An exposed tryptophan lies among the strands of the target, a galectin from Sauria, with tyrosines and isoleucines nearby. The binder is an antibody Fv, numbered sequentially along each of its heavy and light chains rather than by an antibody convention. All structures are predicted, and the effect of each mutation is inferred from the modelled interface rather than measured.

Target sequence: LSIFLSFFPYPILSCPIHLSYPIYCIIYLIIYQVTPFFQKFHINLKAGNNTAFHLNPRFDENTIVRNSNLNMRWGSEERHLPCGMPLLRGQPFTIWIQCEAHCFKVAVNGLHQFEYNHRIHNLLQINLLEVDGDITLANIQA

Starting design: VH: QVQLQQSGADLVRPGASVKLSCTASGFSFSFSFYHWVKQRPEQGLEWIGRIIPIRGSTKYAPKFQDKATLTADTSSNTAYLQLSSLTSEDTAVYYCGRGFFLESWGQGTTLTVSS VL: DIVMTQSQKLMSTSVGDRVSITCKASQIVNKFLAWYQQKPGQSPKPLIYLASFRHTGVPDRFTGSGSGTDFTLTINNVQSDDLADYFCLQNNNTPYTFGAGTKLELK

Computed backbone of the complex, before any changes:
């Protein structure tokens, strides 16, 4: 599935995409930013009201926050960046998310960055992708 | 510093098949697009297709759908182009490319089909 | 298939000049347009992606512009090392298609 989306400087566009086989899904995004001052965005993989994987780059904090929201509660944040901060304002980038049996693997611009161990056990319930924040999505493949 | 190393030049007879290789280093092999491109002097550059190695997902240009087969081996970080039922029209330089915008190119493999 | 037309097959220029190479798509390709440089006997070298972004190591004198169907690669202050073939690629729709190229040579 490929979807081209564009943002004007201020609007936030939520892009919910139904995932057909989420346990085996490869999510590839090309993100093009049109404003140099954006602070953060997130990619959520959701199971009903739960956020199984919240991937939250924060340019104002120079980090990528990872967490889950289960039963209306956020868990412990993961912030370690073994390869440093791979995202730069004003430059397009790609993000790959691969769901493995025990974790999500995340790559940026073709380079593996980190893993995120599953906090939800029934992976088949993870069937919604949301992207939100001050970004322009150029391409999504799921 | 992405490096794509392609297999060496090959001379084959019409009707045969050949399998060209492209080995990647310096990046994660599984999280990328690998493309194959044909170049002939009078025909320019022609995109053959691409593969995403982590699932083996392929797309082909219709012209090459019955000619080319793309595969990938993640254990050896190698993408392959197999060309079947070779004719003189298949004589060309073949490039592999990496990334959605073909951000890296191999050195090219010259294939000559001659009786 | 989307046809990519580079109307100028050959352009003659002098060192220091400003040169603009055009590429026109037969259908809208949004910003999914890349530019490559190729010298004889060499692989294509990436210059520009997503219509206007330079690849790492590409000099500032190379700029890309356009969206939709009409795209331009501009080379400011042409150097002798810039004498090459230049071609565009659209990757908005499969099959991905290349322009036929524009050869840049010295007067």
């Amino acid at each position: 599935l490929s979807i081209f989306l564009s943002f004007f400087p201020y609007p936030i566009l939520s892009c919910p995409i139904h995932l057909s086989y989420p346990i085996y899904c490869i999510i590839y995004l090309i993100i093009y930013q049109v404003t140099p001052f954006f602070q953060k965005f997130h990619i959520n993989l959701k199971a009903g009201n739960n956020t199984a994987f919240h991937l939250n780059p924060r340019f104002d904090e120079n980090t990528i926050v990872r967490n889950s929201n289960l039963n209306m509660r956020w868990g412990s944040e993961e912030r370690h960046l073994p390869c440093g901060m791979p995202l730069l304002r004003g430059q397009p980038f790609t993000i790959w998310i691969q769901c493995e049996a025990h974790c999500f693997k995340v790559a940026v611009n073709g380079l593996h960055q980190f893993e995120y161990n599953h906090r939800i056990h029934n992976l088949l319930q993870i069937n919604l992708l949301e992207v939100d924040g001050d970004i322009t999505l150029a391409n999504i493949q799921a | 510093q992405v490096q794509l190393q392609q297999s060496g030049a090959d001379l084959v007879r019409p009707g045969a098949s050949v399998k060209l290789s492209c080995t990647a280093s310096g990046f994660s092999f599984s999280f990328s697009f690998y493309h194959w491109v044909k170049q002939r002097p009078e025909q320019g550059l022609e995109w053959i297709g691409r593969i995403i190695p982590i699932r083996g997902s392929t797309k082909y240009a219709p012209k090459f759908q019955d000619k080319a087969t793309l595969t990938a081996d993640t254990s050896s970080n190698t993408a392959y182009l197999q060309l079947s039922s070779l004719t003189s029209e298949d004589t060309a330089v073949y490039y592999c490319g990496r990334g959605f915008f073909l951000e890296s190119w191999g050195q090219g493999t010259t294939l000559t089909v001659s009786s | 298939d989307i046809v990519m037309t580079q109307s100028q097959k050959l352009m003659s220029t002098s060192v220091g000049d400003r040169v603009s190479i055009t590429c026109k798509a037969s259908q809208i390709v949004n910003k999914f347009l890349a530019w490559y440089q190729q010298k004889p006997g060499q692989s294509p070298k990436p210059l520009i992606y997503l219509a206007s972004f330079r690849h790492t190591g590409v000099p500032d004198r190379f700029t890309g512009s356009g969206s939709g169907t009409d795209f331009t690669l501009t080379i400011n202050n042409v150097q002798s090392d810039d004498l090459a073939d230049y071609f565009c690629l659209q990757n908005n729709n499969t099959p991905y298609t290349f322009g036929a190229g524009t050869k840049l040579e010295l007067k």

## Candidate 1: light Phe53Glu

In CDR-L2, light Phe53Glu replaces a ring that rests against target Tyr32 and Pro92. The candidate underperforms the starting design in silico. It cannot be placed reliably on the target, plausibly because a carboxylate is a poor partner for these ring surfaces.

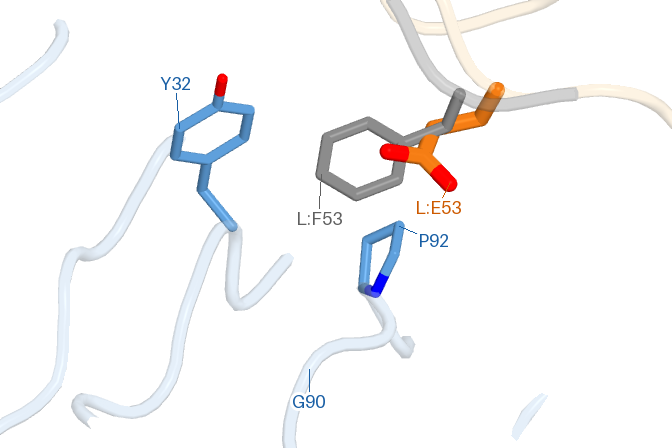
Light Phe53Glu, with the old side chain in gray, the new in orange, and target Tyr32, Gly90 and Pro92 in blue. These views use one predicted model apiece and draw its polar contacts as dashes; the description keeps to bonds found in a majority of the models.

## Candidate 2: heavy Ser32Asp

Heavy Ser32Asp alters a CDR-H1 residue that grazes target Trp96. The predicted effect is negative. No dependable binding geometry emerges, although burying a charge beside the indole may be costly.

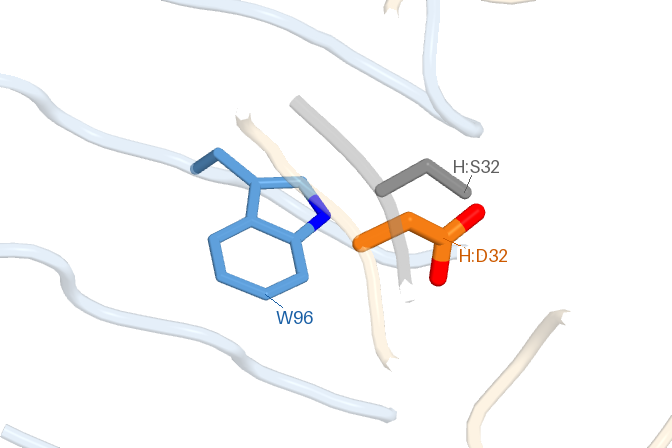
Heavy Ser32Asp beside target Trp96.

## Candidate 3: heavy Ser28Arg

Heavy Ser28Arg puts a long, cationic side chain where CDR-H1 brushes target Gly110 and His112. The mutation is predicted to be harmful. The complex is too uncertain to show whether size or charge is responsible.

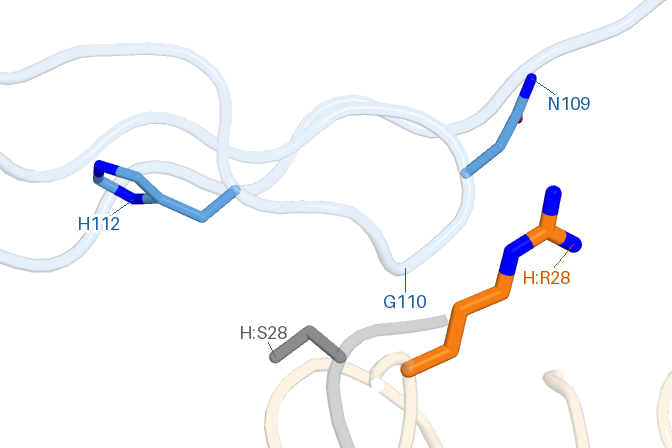
Heavy Ser28Arg near target Asn109, Gly110 and His112.

## Candidate 4: heavy 32 and 50, light 53

Heavy Ser32Ile and heavy Arg50Leu change residues that only skim target Trp96 and Gln141, respectively, while light Phe53Tyr adds a hydroxyl to the ring against target Tyr32 and Pro92. Together they underperform in silico. Without a reliable structure, the contacts offer no explanation.

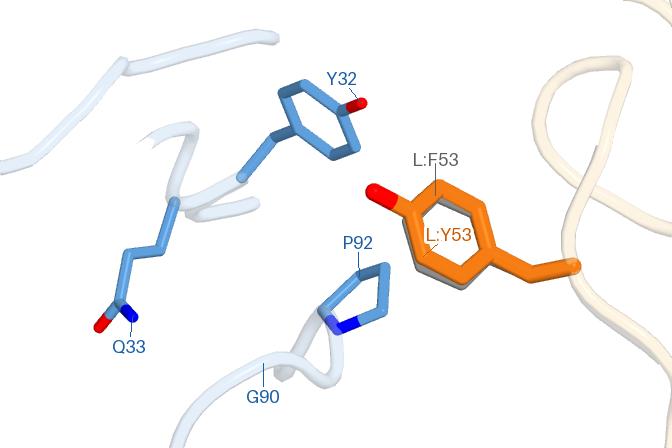
Light Phe53Tyr, superimposed on the earlier design's pose, with target Tyr32, Gln33 and Pro92.

## Candidate 5: heavy 52, 54 and 55

Heavy Ile52Asn, Ile54Arg and Arg55Leu remodel CDR-H2. Heavy Ile52 lies against target Trp96, and heavy Ile54 against target Ile26 and Gln98. Heavy Arg55 runs along target Tyr24 and Ile26, hydrogen bonding to the tyrosine's backbone.

The combined effect is predicted to be negative, and the Fv finds no convincing orientation. Lost nonpolar packing or the lost hydrogen bond could each contribute.

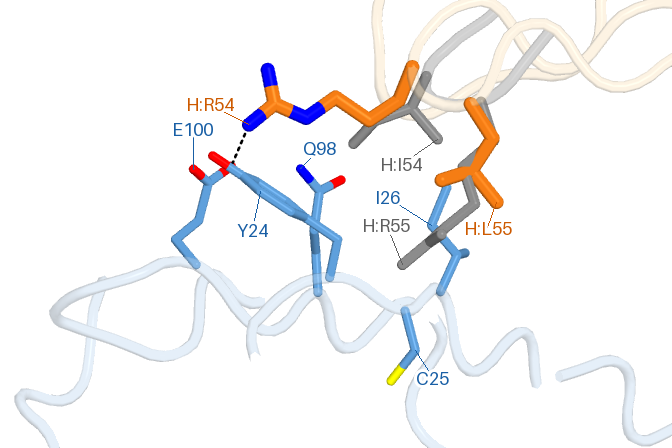
Heavy Ile54Arg and Arg55Leu among target Tyr24, Ile26, Gln98 and Glu100.

## Candidate 6: heavy 28, light 30 and 32

Heavy Ser28Asn, beside target Gly110 and His112, accompanies light Asn30Ser and Phe32Tyr in CDR-L1. Light Asn30 has no consistent partner, whereas light Phe32 meets target Phe4, Ala138 and Asn139. The set is predicted to be harmful, leaving the starting design as the current lead. Its placement is unresolved, and no single mutation can be blamed.

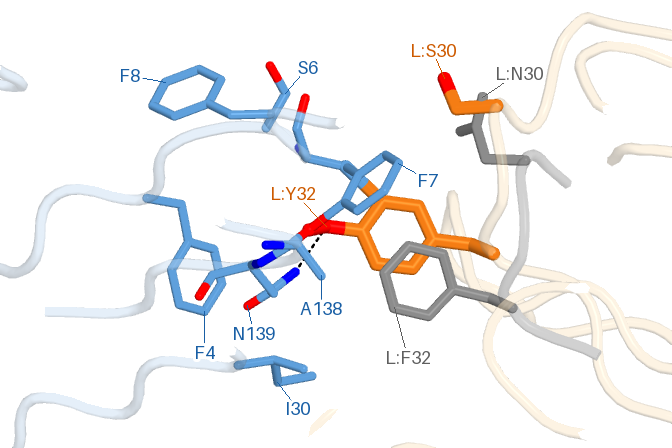
Light Phe32Tyr and Asn30Ser with target Phe4, Phe7, Ala138 and Asn139.

## Candidate 7: heavy 28 and 54, light 31

Heavy Ser28Asp brings a carboxylate near target Gly110 and His112, heavy Ile54Val shortens the side chain on target Ile26 and Gln98, and light Lys31Ile replaces a residue with no stable contact. This candidate outperforms the starting design by a wide margin in silico and becomes the current lead.

Heavy Asp28 hydrogen bonds to the backbone of target His112, heavy Val54 retains target Gln98, and light Ile31 settles against target Tyr32. Elsewhere, heavy Phe31 gains target His112 and heavy Phe101 gains target Ile30. A polar anchor and added hydrophobic contact may both help, but this candidate cannot separate them.

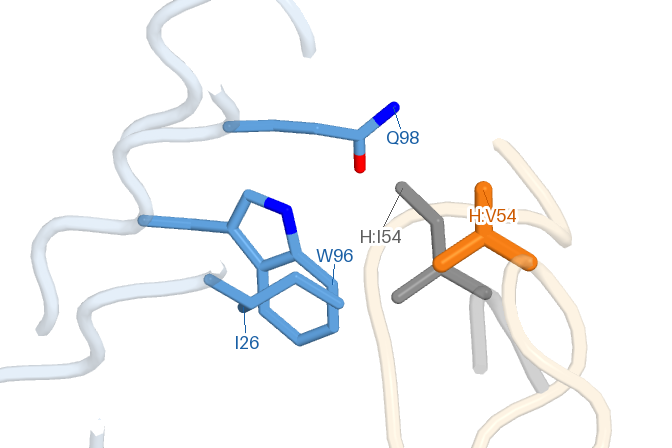
Heavy Ile54Val with target Ile26, Trp96 and Gln98.

## Candidate 8: heavy Asp28Ser

Heavy Asp28Ser restores serine in place of the aspartate bonded to the backbone of target His112. The predicted effect is strongly negative, and the complex loses its well-defined arrangement. This isolated reversion shows that the current lead depends on the aspartate, probably because a carboxylate accepts the backbone hydrogen bond more effectively than a short, neutral side chain.

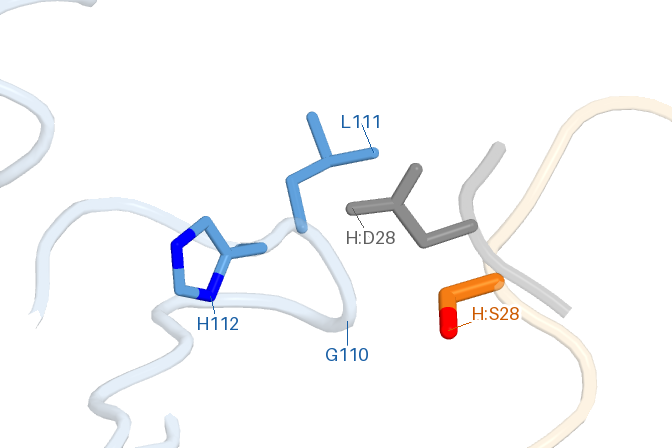
Heavy Asp28Ser beside target Gly110, Leu111 and His112.

## Candidate 9: heavy 33 and 55, light 32

Heavy Phe33Val removes a ring lying on target Tyr28 and Trp96, and heavy Arg55Tyr replaces the arginine at target Tyr24 and Ile26. Light Phe32Tyr enlarges the residue against target Ala138 and Asn139. In silico, the candidate greatly underperforms the current lead. No trustworthy structure results, so lost aromatic packing, a lost backbone bond and crowding all remain possible causes.

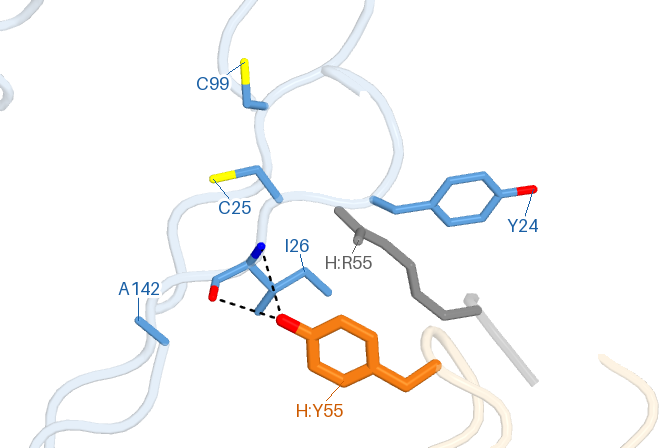
Heavy Arg55Tyr near target Tyr24, Cys25, Ile26 and Cys99.

## Candidate 10: heavy 30 and 57, light 53

Heavy Ser30Asp changes a residue at the fringe of target Trp96, heavy Ser57Thr changes one without a regular partner, and light Phe53Tyr again modifies the ring on target Tyr32 and Pro92. The combination is predicted to be helpful, and all three mutations pass into the current lead.

Neither new heavy residue holds a contact with the target, and light Tyr53 keeps only target Pro92, so the contacts do not explain the gain. The tyrosine, also present in candidate 4, is at least tolerated in this setting.

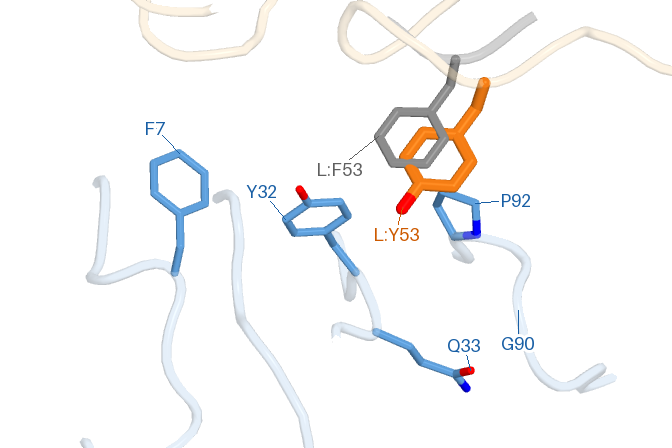
Light Phe53Tyr with target Phe7, Tyr32, Gln33 and Pro92.

## Candidate 11: heavy 28, 54 and 100

Heavy Asp28Val removes the hydrogen bond acceptor at target His112, and heavy Val54Ile lengthens a residue now touching target Tyr24 and Gln98. Heavy Phe100Gln replaces a CDR-H3 ring lying on target Tyr28 and Ile30. These changes are predicted to be very harmful.

Heavy Val28 loses hold of the target, heavy Ile54 meets target Ile26 and Gln98, and heavy Gln100 keeps the ring's neighbours. The missing aspartate is a likely cause, given candidate 8, although a polar amide may also suit the hydrophobic patch poorly.

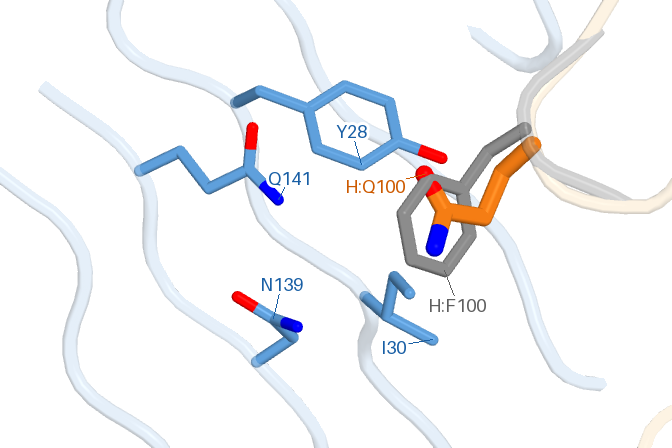
Heavy Phe100Gln with target Tyr28, Ile30, Asn139 and Gln141.

## Candidate 12: light Phe32Leu

Light Phe32Leu exchanges the ring against target Ala138 and Asn139 for a smaller, branched hydrophobe. The candidate outperforms the current lead in silico and replaces it.

Light Leu32 stays on target Asn139, light Ile31 trades target Phe7 for Ala138, and heavy Phe100 reaches target Gln141. The reduced bulk may let neighbouring side chains sit closer to this strand.

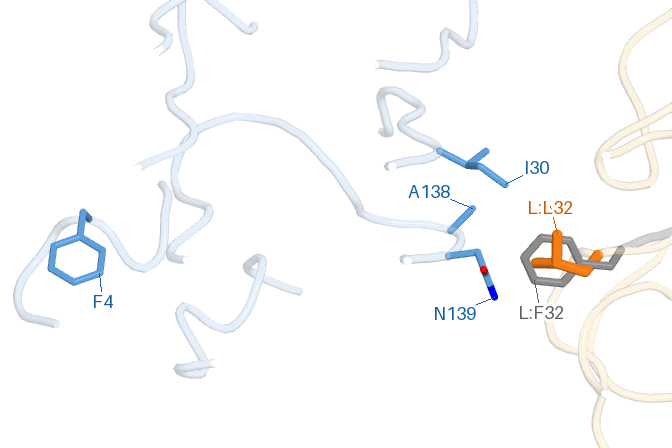
Light Phe32Leu with target Phe4, Ile30, Ala138 and Asn139.

## Candidate 13: heavy 31, light 31 and 92

Heavy Phe31Trp enlarges the ring nestled among target Trp96, Lys105, Ala107 and His112. Light Ile31Val trims the residue on target Tyr32 and Ala138, and light Asn92His alters a glancing contact with target Asn139. The predicted effect is negative.

Heavy Trp31 adds target Gln98, light Val31 loses target Ala138, and light His92 remains peripheral. The indole may fit less well despite its reach, or the valine may leave a gap.

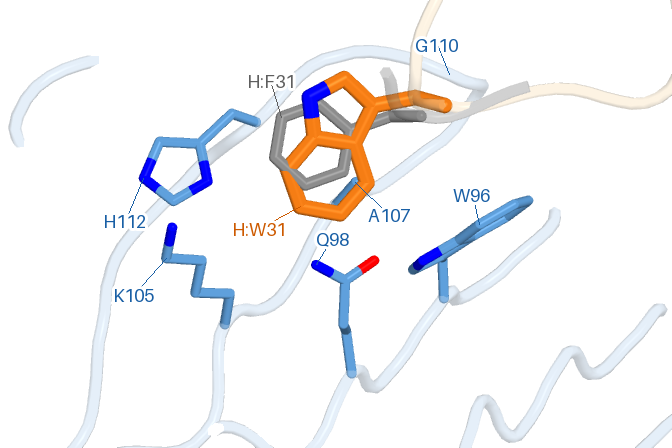
Heavy Phe31Trp among target Trp96, Gln98, Lys105, Ala107 and His112.

## Candidate 14: heavy 31 and 55, light 32

Heavy Phe31Trp recurs beside target Trp96, now with heavy Arg55Asn and light Leu32Asp. In the current lead, heavy Arg55 lies along target Tyr24 and Ile26, bonds to the backbones of target Tyr24 and Cys99, and forms a salt bridge with target Glu100. Light Leu32 rests on target Asn139. The candidate underperforms severely in silico.

Heavy Trp31 spreads to target Ile26, Gln98 and Gly110 but leaves His112. Heavy Asn55 retains only target Ile26, and light Asp32 scarcely meets the target. The contacts of heavy Val54 with target Gln98 and light Ile31 with target Ala138 also disappear. Losing the arginine's polar network and the leucine's packing plausibly explains the larger penalty than in candidate 13.

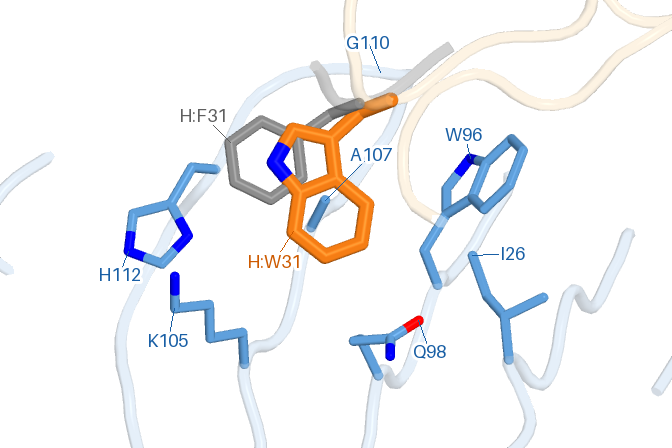
Heavy Phe31Trp with target Ile26, Trp96, Gln98, Gly110 and His112.

## The resulting interface

Candidate 12 is the best design overall and far outperforms the starting design in silico, with a confidently modelled interface. It carries heavy Ser28Asp, Ser30Asp, Ile54Val and Ser57Thr, and light Lys31Ile, Phe32Leu and Phe53Tyr.

Final design: VH: QVQLQQSGADLVRPGASVKLSCTASGFDFDFSFYHWVKQRPEQGLEWIGRIIPVRGTTKYAPKFQDKATLTADTSSNTAYLQLSSLTSEDTAVYYCGRGFFLESWGQGTTLTVSS VL: DIVMTQSQKLMSTSVGDRVSITCKASQIVNILLAWYQQKPGQSPKPLIYLASYRHTGVPDRFTGSGSGTDFTLTINNVQSDDLADYFCLQNNNTPYTFGAGTKLELK

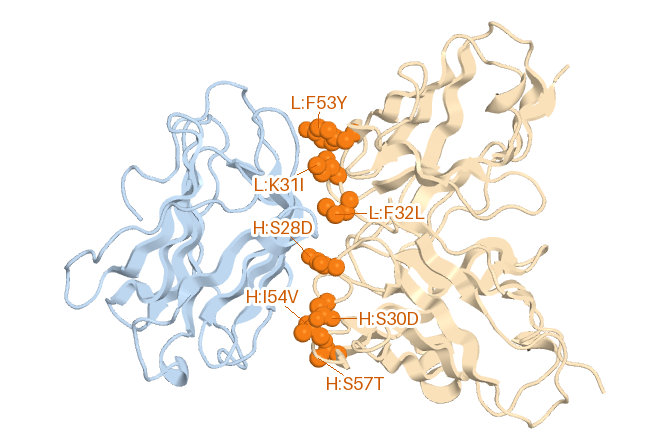
The final complex, with the target in pale blue, the binder in pale orange, and side chains that differ from the start as orange spheres.

The predictions favor a hydrophobic cover over the target's strands. Heavy Phe31, Phe33 and Ile52 gather around target Trp96, heavy Val54 meets target Gln98, and heavy Phe100 and Phe101 cover target Ile30. On the light chain, they favor medium aliphatic residues at 31 and 32, facing target Tyr32, Ala138 and Asn139, while light Tyr49, Leu50 and Tyr53 surround target Pro92. Among these residues, only light Leu32 was introduced alone and shown to help in silico.

At the margins, the predictions favor aspartate at heavy 28, on the strength of its reversion, although its bond to target His112 is not among the final modelled contacts. They also favor keeping heavy Arg55, whose long, cationic side chain reaches both target backbone and Glu100, though it is only ever replaced alongside other residues.

The predictions disfavor acids at light 53 and heavy 32, next to target rings, and serine or arginine at heavy 28. Less certainly, because the evidence comes from combined mutations, they argue against enlarging heavy Phe31, removing the rings at heavy 33 and 100, or placing tyrosine or aspartate at light 32.